# Side-chain changes in a minibinder against a DUF6455 protein

The target was a DUF6455 domain-containing protein from Xanthobacteraceae.

Target sequence: MRVDTIDERLALFRQMMERAGLDPESTTISEEALMAAAQRCLGCRVGEECRTWLRDVPDHHPPAGFCRNVETFAAWVEQQVSEDLARREQAGSVGTGATGVA

Starting binder sequence: SALAYRLVSVDVGPVEAPYAKAAKGKMALGYIILHYVDPKGRKLSIAAMMDANGEIFDIKLLSIRKKNVSRKDFDLLKAKFRADFDRAAREALQ

Computed backbone of the complex, before any changes:
Amino acid sequence: MRVDTIDERLALFRQMMERAGLDPESTTISEEALMAAAQRCLGCRVGEECRTWLRDVPDHHPPAGFCRNVETFAAWVEQQVSEDLARREQAGSVGTGATGVA
Amino acid sequence: SALAYRLVSVDVGPVEAPYAKAAKGKMALGYIILHYVDPKGRKLSIAAMMDANGEIFDIKLLSIRKKNVSRKDFDLLKAKFRADFDRAAREALQ
């Protein structure tokens, strides 16, 4: 049985972010918060489940419930959506389309 | 140029592995993260795995975003990181 390397765990972390629609390079996520989330992956016991999930699940899927970062990723997605909406309101003041809030 | 990174904190945690102990002493028992800051306030975090004997392996820059660290600077930091990791490992196994 092999132990994941740090690089392998960081790759899983990046892939899990990207699958949720998050950009690891986004500056709206603080470097401190990003590092804390990545740290959770270093000790995590479910690396094999994580790989299987990433193989099977399409892009823009909600974060996996088994992931220690599920709440953190969900919060970042929410923040990104809120910031995208704010940006559209500033840039697209001509757009008066329906703003359905779910 | 001279690297003025100063160690400001150390994180140590277990690696929760579902594996059997087929290779005792060669499996990660824990991780250590060293957190440094330079005089400009830039942060640098270096991670390593630790086995049951306190031996440090798999030392890597803990970076999610791209960072520009010169090869010369990194080589100087590796020696410093190793000493700091060895100290942290000894304290963790006490």
């Amino acid at each position: 049985m092999r132990v994941d390397t740090i690089d392998e765990r960081l790759a899983l972390f990046r892939q899990m972010m990207e699958r949720a629609g998050l950009d690891p390079e986004s500056t709206t996520i603080s470097e401190e918060a990003l590092m804390a989330a990545a740290q959770r992956c270093l000790g995590c016991r479910v690396g094999e489940e994580c790989r299987t999930w990433l193989r099977d699940v399409p892009d823009h899927h909600p974060p996996a419930g088994f992931c220690r970062n599920v709440e953190t990723f969900a919060a970042w997605v929410e923040q990104q959506v809120s910031e995208d909406l704010a940006r559209r309101e500033q840039a697209g003041s001509v757009g008066t389309g329906a703003t359905g809030v779910a | 140029s001279a690297l003025a990174y100063r160690l400001v904190s150390v994180d140590v945690g277990p690696v929760e592995a579902p594996y059997a102990k087929a290779a005792k002493g060669k499996m990660a028992l824990g991780y250590i993260i060293l957190h440094y800051v330079d005089p400009k306030g830039r942060k640098l975090s270096i991670a390593a795995m630790m086995d049951a004997n306190g031996e440090i392996f798999d030392i890597k820059l803990l970076s999610i975003r791209k960072k520009n660290v010169s090869r010369k600077d990194f080589d100087l930091l590796k020696a410093k990181f190793r000493a700091d990791f060895d100290r942290a490992a000894r304290e963790a196994l006490q």

All structures and outcomes described here were computed from models of the binding interface, and none was measured.

## K43N/I64L

The variant K43N/I64L was predicted to be affinity-reducing. Binder loop residue I64 had packed against target L10, F13, L34 and A38, with a backbone hydrogen bond to target R14. Leucine kept the packing but lost the bond, and binder I33 lost contact with target L42. Binder K43, on strand 3, had only grazed target E32. Leucine's different branching may have shifted the loop, but the two changes were not tested separately. The starting design remained the baseline.

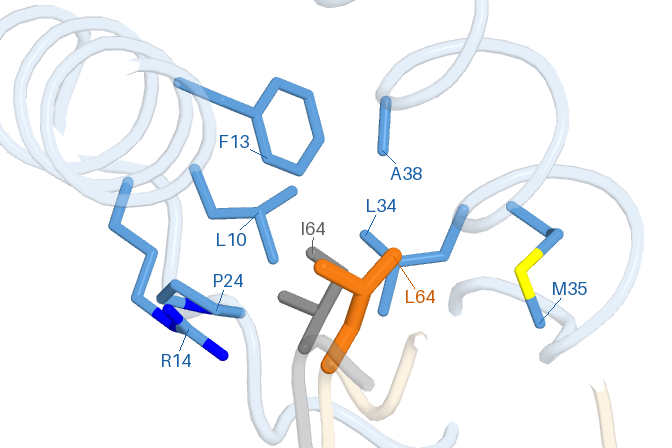
I64L is shown with the old side chain in gray, the new one in orange, and target residues including L10, F13, R14, L34 and A38 in blue. The close-ups each come from a single predicted structure, whose polar contacts are dashed; some don't hold up in repeat predictions, and the text doesn't count them.

## Y19I

With Y19I, predicted binding went down. The binder's loop tyrosine had rested against target M1 and V3, whereas isoleucine found no lasting contact. The shorter side chain probably could not reach the target's N-terminal segment.

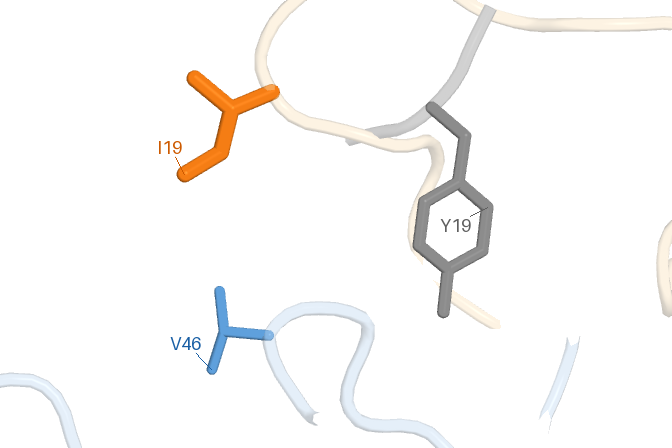
Y19I is shown with target V46, the old binder superimposed on the new pose.

## R65E

The change R65E greatly loosened the binder's modelled grip. From its loop, binder R65 had hydrogen-bonded to the backbone of target P24, S26 and I29 and lain against E25 and L34. The variant could not be placed reliably. Glutamate cannot donate hydrogen bonds to backbone carbonyls, and its charge may also have been repelled by target E25.

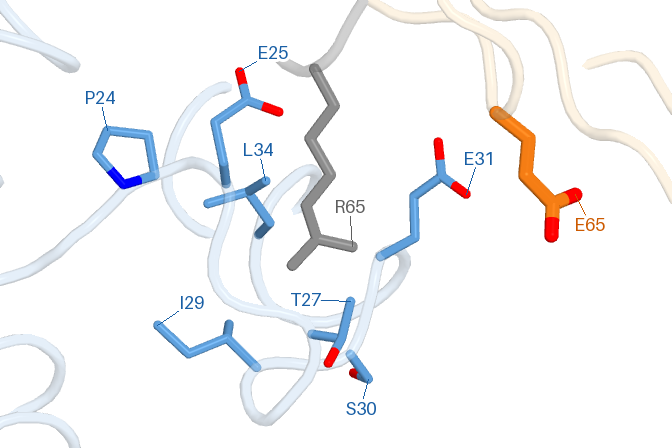
R65E is shown near target P24, E25, I29 and L34, the variant superimposed on the earlier design's pose.

## K60Y

K60Y was computed to be strongly affinity-reducing. Binder K60, on strand 4, had packed against target I6 and D7 and formed a salt bridge with D7. With tyrosine, no dependable pose emerged. A rigid ring may have crowded the start of this target helix, so the result did not show that the salt bridge itself was needed.

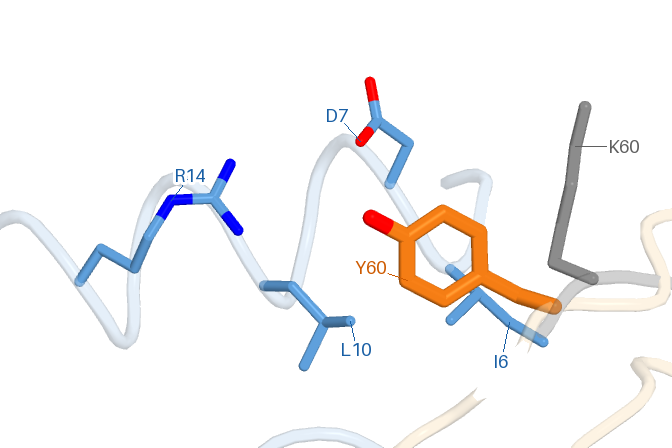
K60Y is shown beside target I6, D7, L10 and R14.

## Y19F/I64Y

For Y19F/I64Y, predicted binding fell sharply. The binder lost a hydroxyl at loop position 19, which had met target M1 and V3, and gained a large ring at loop position 64, among target L10, F13, L34 and A38. Its placement became uncertain. Overfilling that hydrophobic patch was a plausible cause, although neither change was isolated.

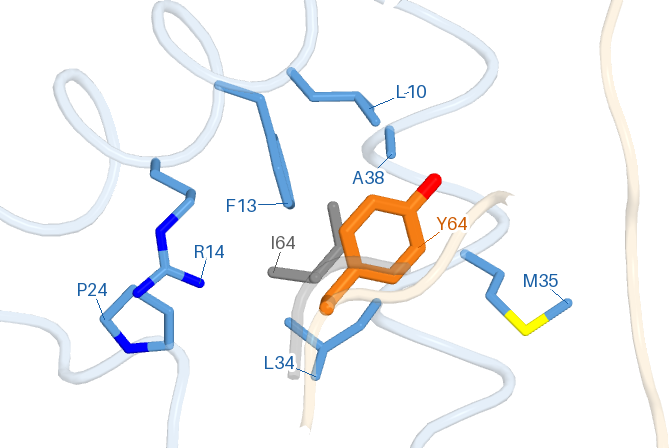
I64Y is shown among target L10, F13, L34 and A38.

## A47Y

Altering the binder by A47Y left its predicted grip far looser. Binder A47, on strand 3, had lain just within reach of target I6 and L42, and the variant yielded no trustworthy complex. The space above the alanine was probably too small for tyrosine.

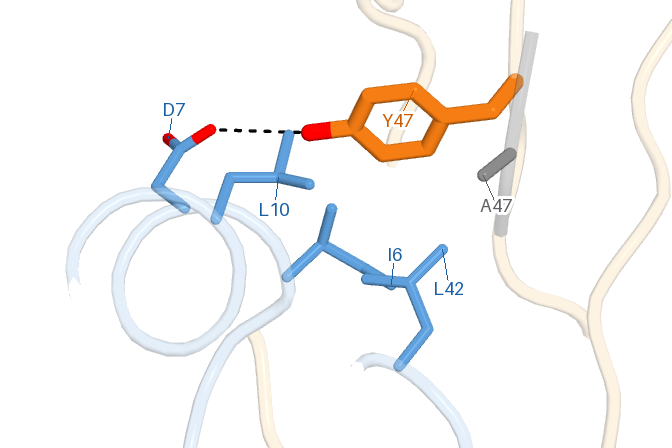
A47Y is shown with target I6, D7, L10 and L42.

## D58H

The prediction marked D58H as strongly affinity-reducing. Binder D58, on strand 4, had packed against target T5 and I6 and hydrogen-bonded to the I6 backbone. Aspartate suits the exposed amide groups at the start of a helix. Histidine, larger and mostly neutral, presumably served poorly there, and the variant had no well-defined pose.

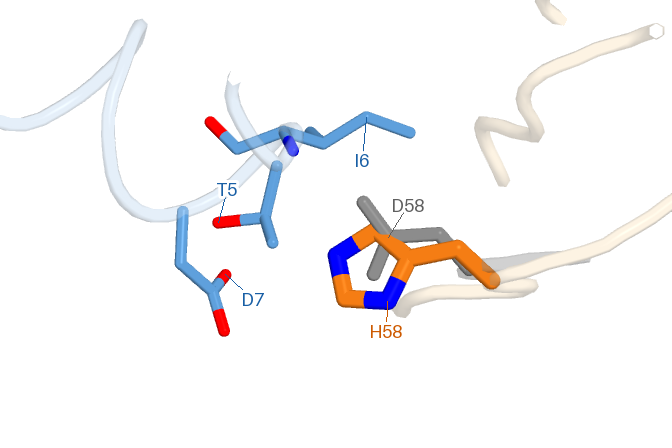
D58H is shown beside target T5, I6 and D7.

## D11I/E16R

Expected binding went down with D11I/E16R. Binder position 11, on strand 1, only brushed target Q39 before and after. Binder loop residue E16 had made a backbone-to-backbone hydrogen bond with target G43 and leaned on target R45. Arginine lost both contacts and brought a positive charge close to R45. Repulsion was a likely contributor, although the pair was tested only together. New packing between binder A47 and target I6 did not compensate.

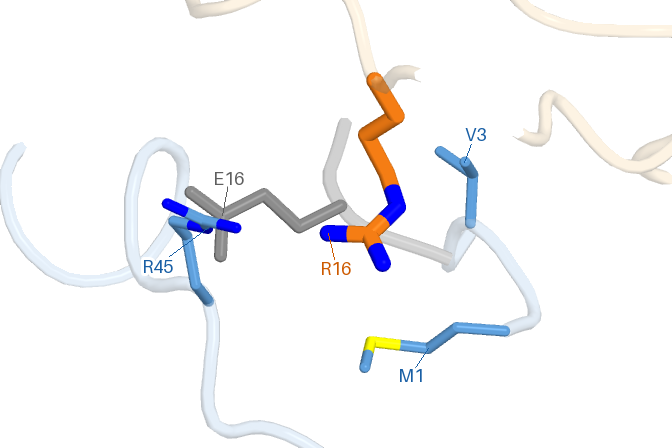
E16R is shown with target M1, V3 and R45, the old binder superimposed on the new pose.

## L62F

The change L62F tightened the binder's modelled grip. Leucine at this loop position had touched target L10 and M35. Phenylalanine kept those contacts and extended to target A38, Q39 and L42, apparently covering helical surface that leucine had left open. This variant became the baseline.

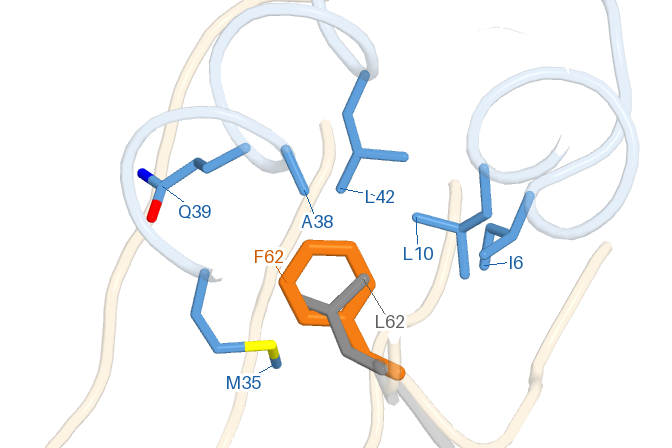
L62F is shown against target L10, M35, A38, Q39 and L42.

## S63A

S63A was predicted to be affinity-enhancing. Serine and alanine at this binder loop position both made only glancing contact with target L10 and M35, so the contacts did not explain the gain. The change joined L62F in the baseline.

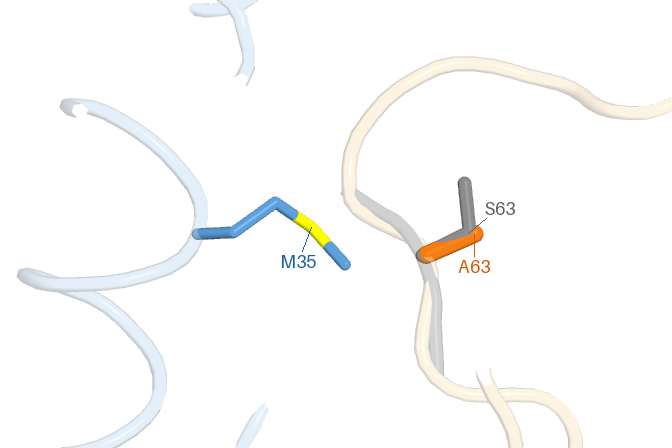
S63A is shown near target M35.

## A17P/K60G

With A17P/K60G, computed binding went up. Binder loop position 17, previously without a steady partner, now brushed target R45. On strand 4, binder K60 had still packed against target I6 and D7, though its salt bridge was already absent from the baseline. Glycine hardly reached either residue. Binder F57 gained packing against target V3, while binder D58 lost its packing against target I6.

Proline may have stiffened the loop, or glycine may have given the target helix room, but neither could be credited alone. Both changes were carried forward.

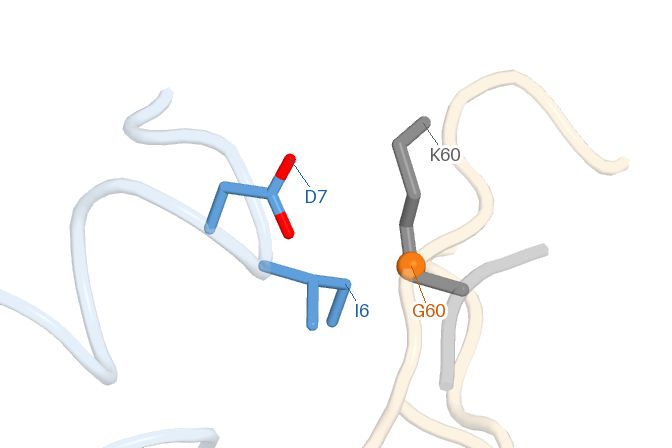
K60G is shown beside target I6 and D7.

## F62L

The reversion F62L loosened the binder's predicted grip. Leucine retained target L10 and M35 but gave up A38, Q39 and L42, and binder I64 also lost contact with target L10. The ring's wider reach apparently still mattered alongside the later changes, and the baseline kept F62.

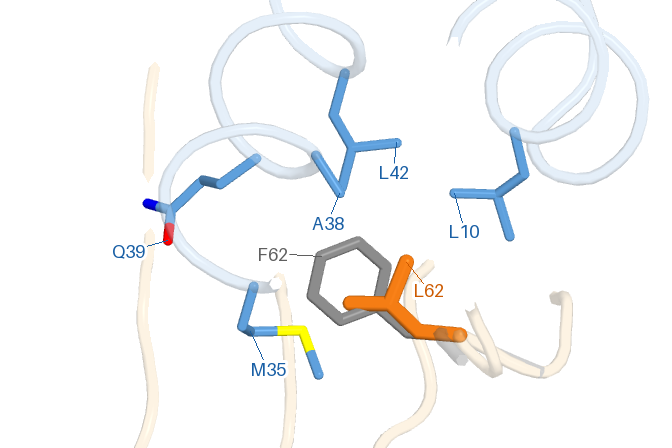
F62L is shown against target L10, M35, A38, Q39 and L42.

## R65I

R65I was modelled as affinity-reducing. Isoleucine in this binder loop still packed against target L34, but lost the contact with E25 and the hydrogen bonds to the backbone of P24, S26 and I29. Binder L29 also parted from target V3. Together with R65E, this suggested that the target loop favored a long hydrogen-bond donor, which hydrophobic packing could replace only in part.

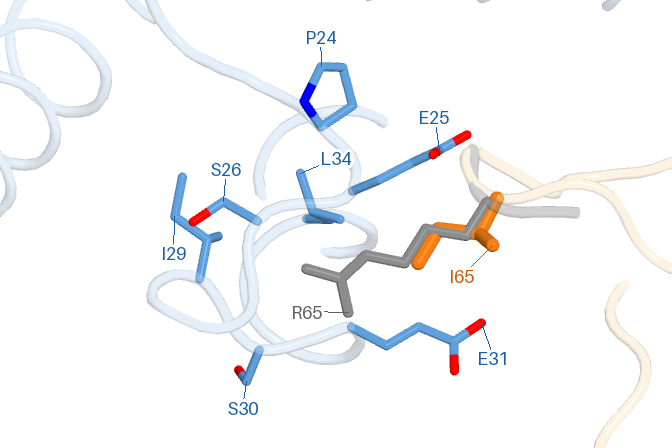
R65I is shown with target P24, E25, S26, I29 and L34.

## E16Y/I64D

Predicted binding dropped steeply with E16Y/I64D. At binder loop position 16, tyrosine kept the backbone bond to target G43, lost the contact with target R45, and replaced the baseline's salt bridge to target R68 with packing. Aspartate at binder position 64 lost its hold on target L10, F13, L34 and A38. Nearby, binder R65 lost target P24 and E25, while binder A63 gained packing against target M35. The cost of burying a charge probably displaced this loop, though either change could have contributed to the outcome.

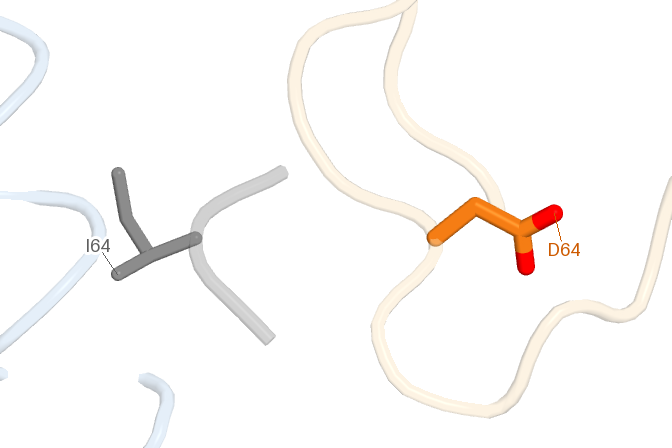
I64D is shown with the old binder superimposed on the new pose and no target residue near enough to draw.

## K66G

Altering the binder by K66G loosened its computed grip. This loop position only skimmed target E25 with either residue, so the contacts offered no explanation. Glycine might have made the loop carrying binder I64 and R65 too flexible.

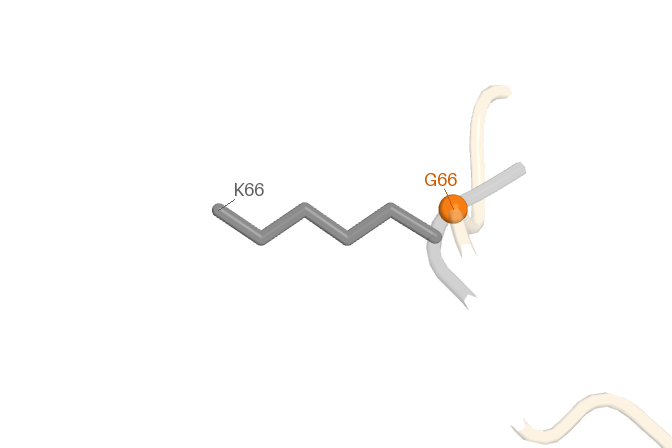
K66G is shown with no target residue close enough to draw.

## K67N

K67N was predicted to be roughly affinity-neutral. Binder loop residue K67 had formed a salt bridge with target E31 in the starting design, but in the baseline it scarcely met that residue. Asparagine made no persistent contact, and apparently little was left to lose. The change was not carried forward.

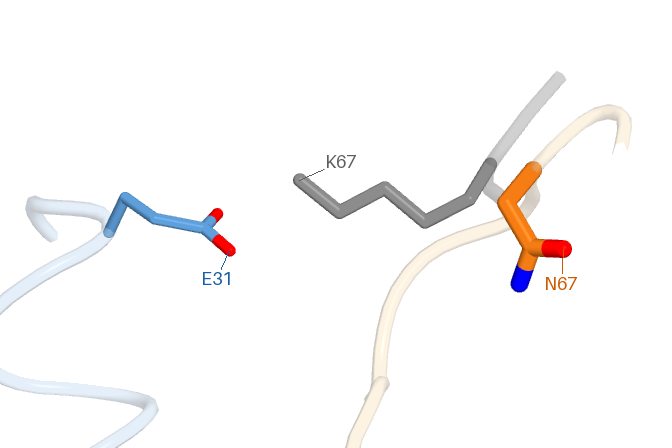
K67N is shown near target E31.

## E16P

With E16P, modelled binding went down. Proline in this binder loop rested against target G43 but lost the backbone hydrogen bond to it, along with the packing against target R45 and the salt bridge to target R68. Binder D58 regained packing against target I6 without making up the difference. Proline has neither a backbone amide hydrogen nor a negative charge, which probably accounted for the loss.

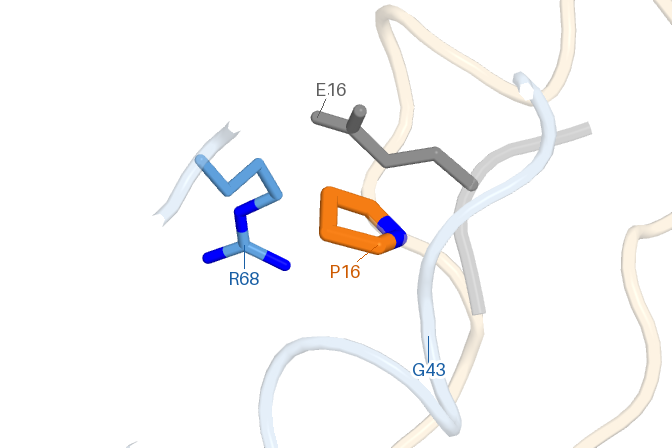
E16P is shown with target G43 and R68, the old binder superimposed on the new pose.

## A17P/K60G/L62F/S63A

The best design overall carried A17P/K60G/L62F/S63A. It was predicted to bind far better than the starting design, and its interface was modelled with confidence.

Final binder sequence: SALAYRLVSVDVGPVEPPYAKAAKGKMALGYIILHYVDPKGRKLSIAAMMDANGEIFDIGLFAIRKKNVSRKDFDLLKAKFRADFDRAAREALQ

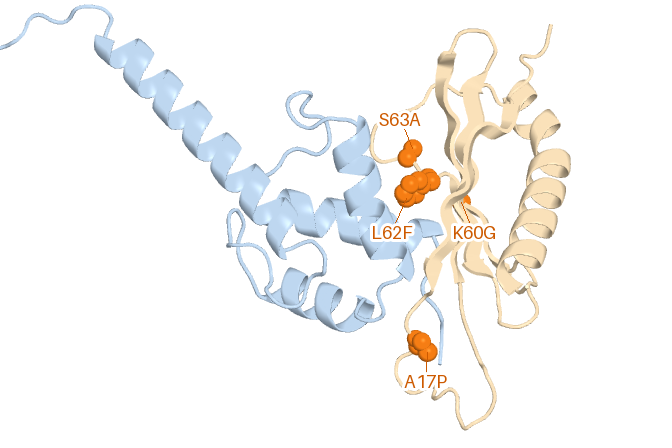
The final complex is shown with the target in pale blue, the binder in pale orange, and side chains that differ from the start as orange spheres.

## What the predictions favored

The predictions favored closely fitted hydrophobic side chains against the target's helices. These were phenylalanine at binder position 62, spanning target L10, M35, A38, Q39 and L42, and isoleucine at position 64, among target L10, F13, L34 and A38. Binder Y31 and I33 also covered target Q39 and L42, and binder M49 met target I6, although these positions were never varied.

Around this core, the favored side chains were polar anchors. Arginine at binder position 65 bonded to the backbone of target P24, S26 and I29, and aspartate at 58 bonded to the backbone of target I6. Glutamate at binder position 16 combined a backbone bond to target G43 with a charge suited to target R45 and R68. Small residues suited binder positions 47 and 63, as did glycine at 60 when paired with proline at 17.

The changes to avoid in the binder were tyrosine at 47 or 60, histidine at 58, glutamate or isoleucine at 65, proline at 16, isoleucine at 19 and glycine at 66. Paired changes also argued, less directly, against arginine or tyrosine at 16 and against leucine, tyrosine or aspartate at 64. An added ring improved predicted binding only at position 62, where the target appeared to have room for it.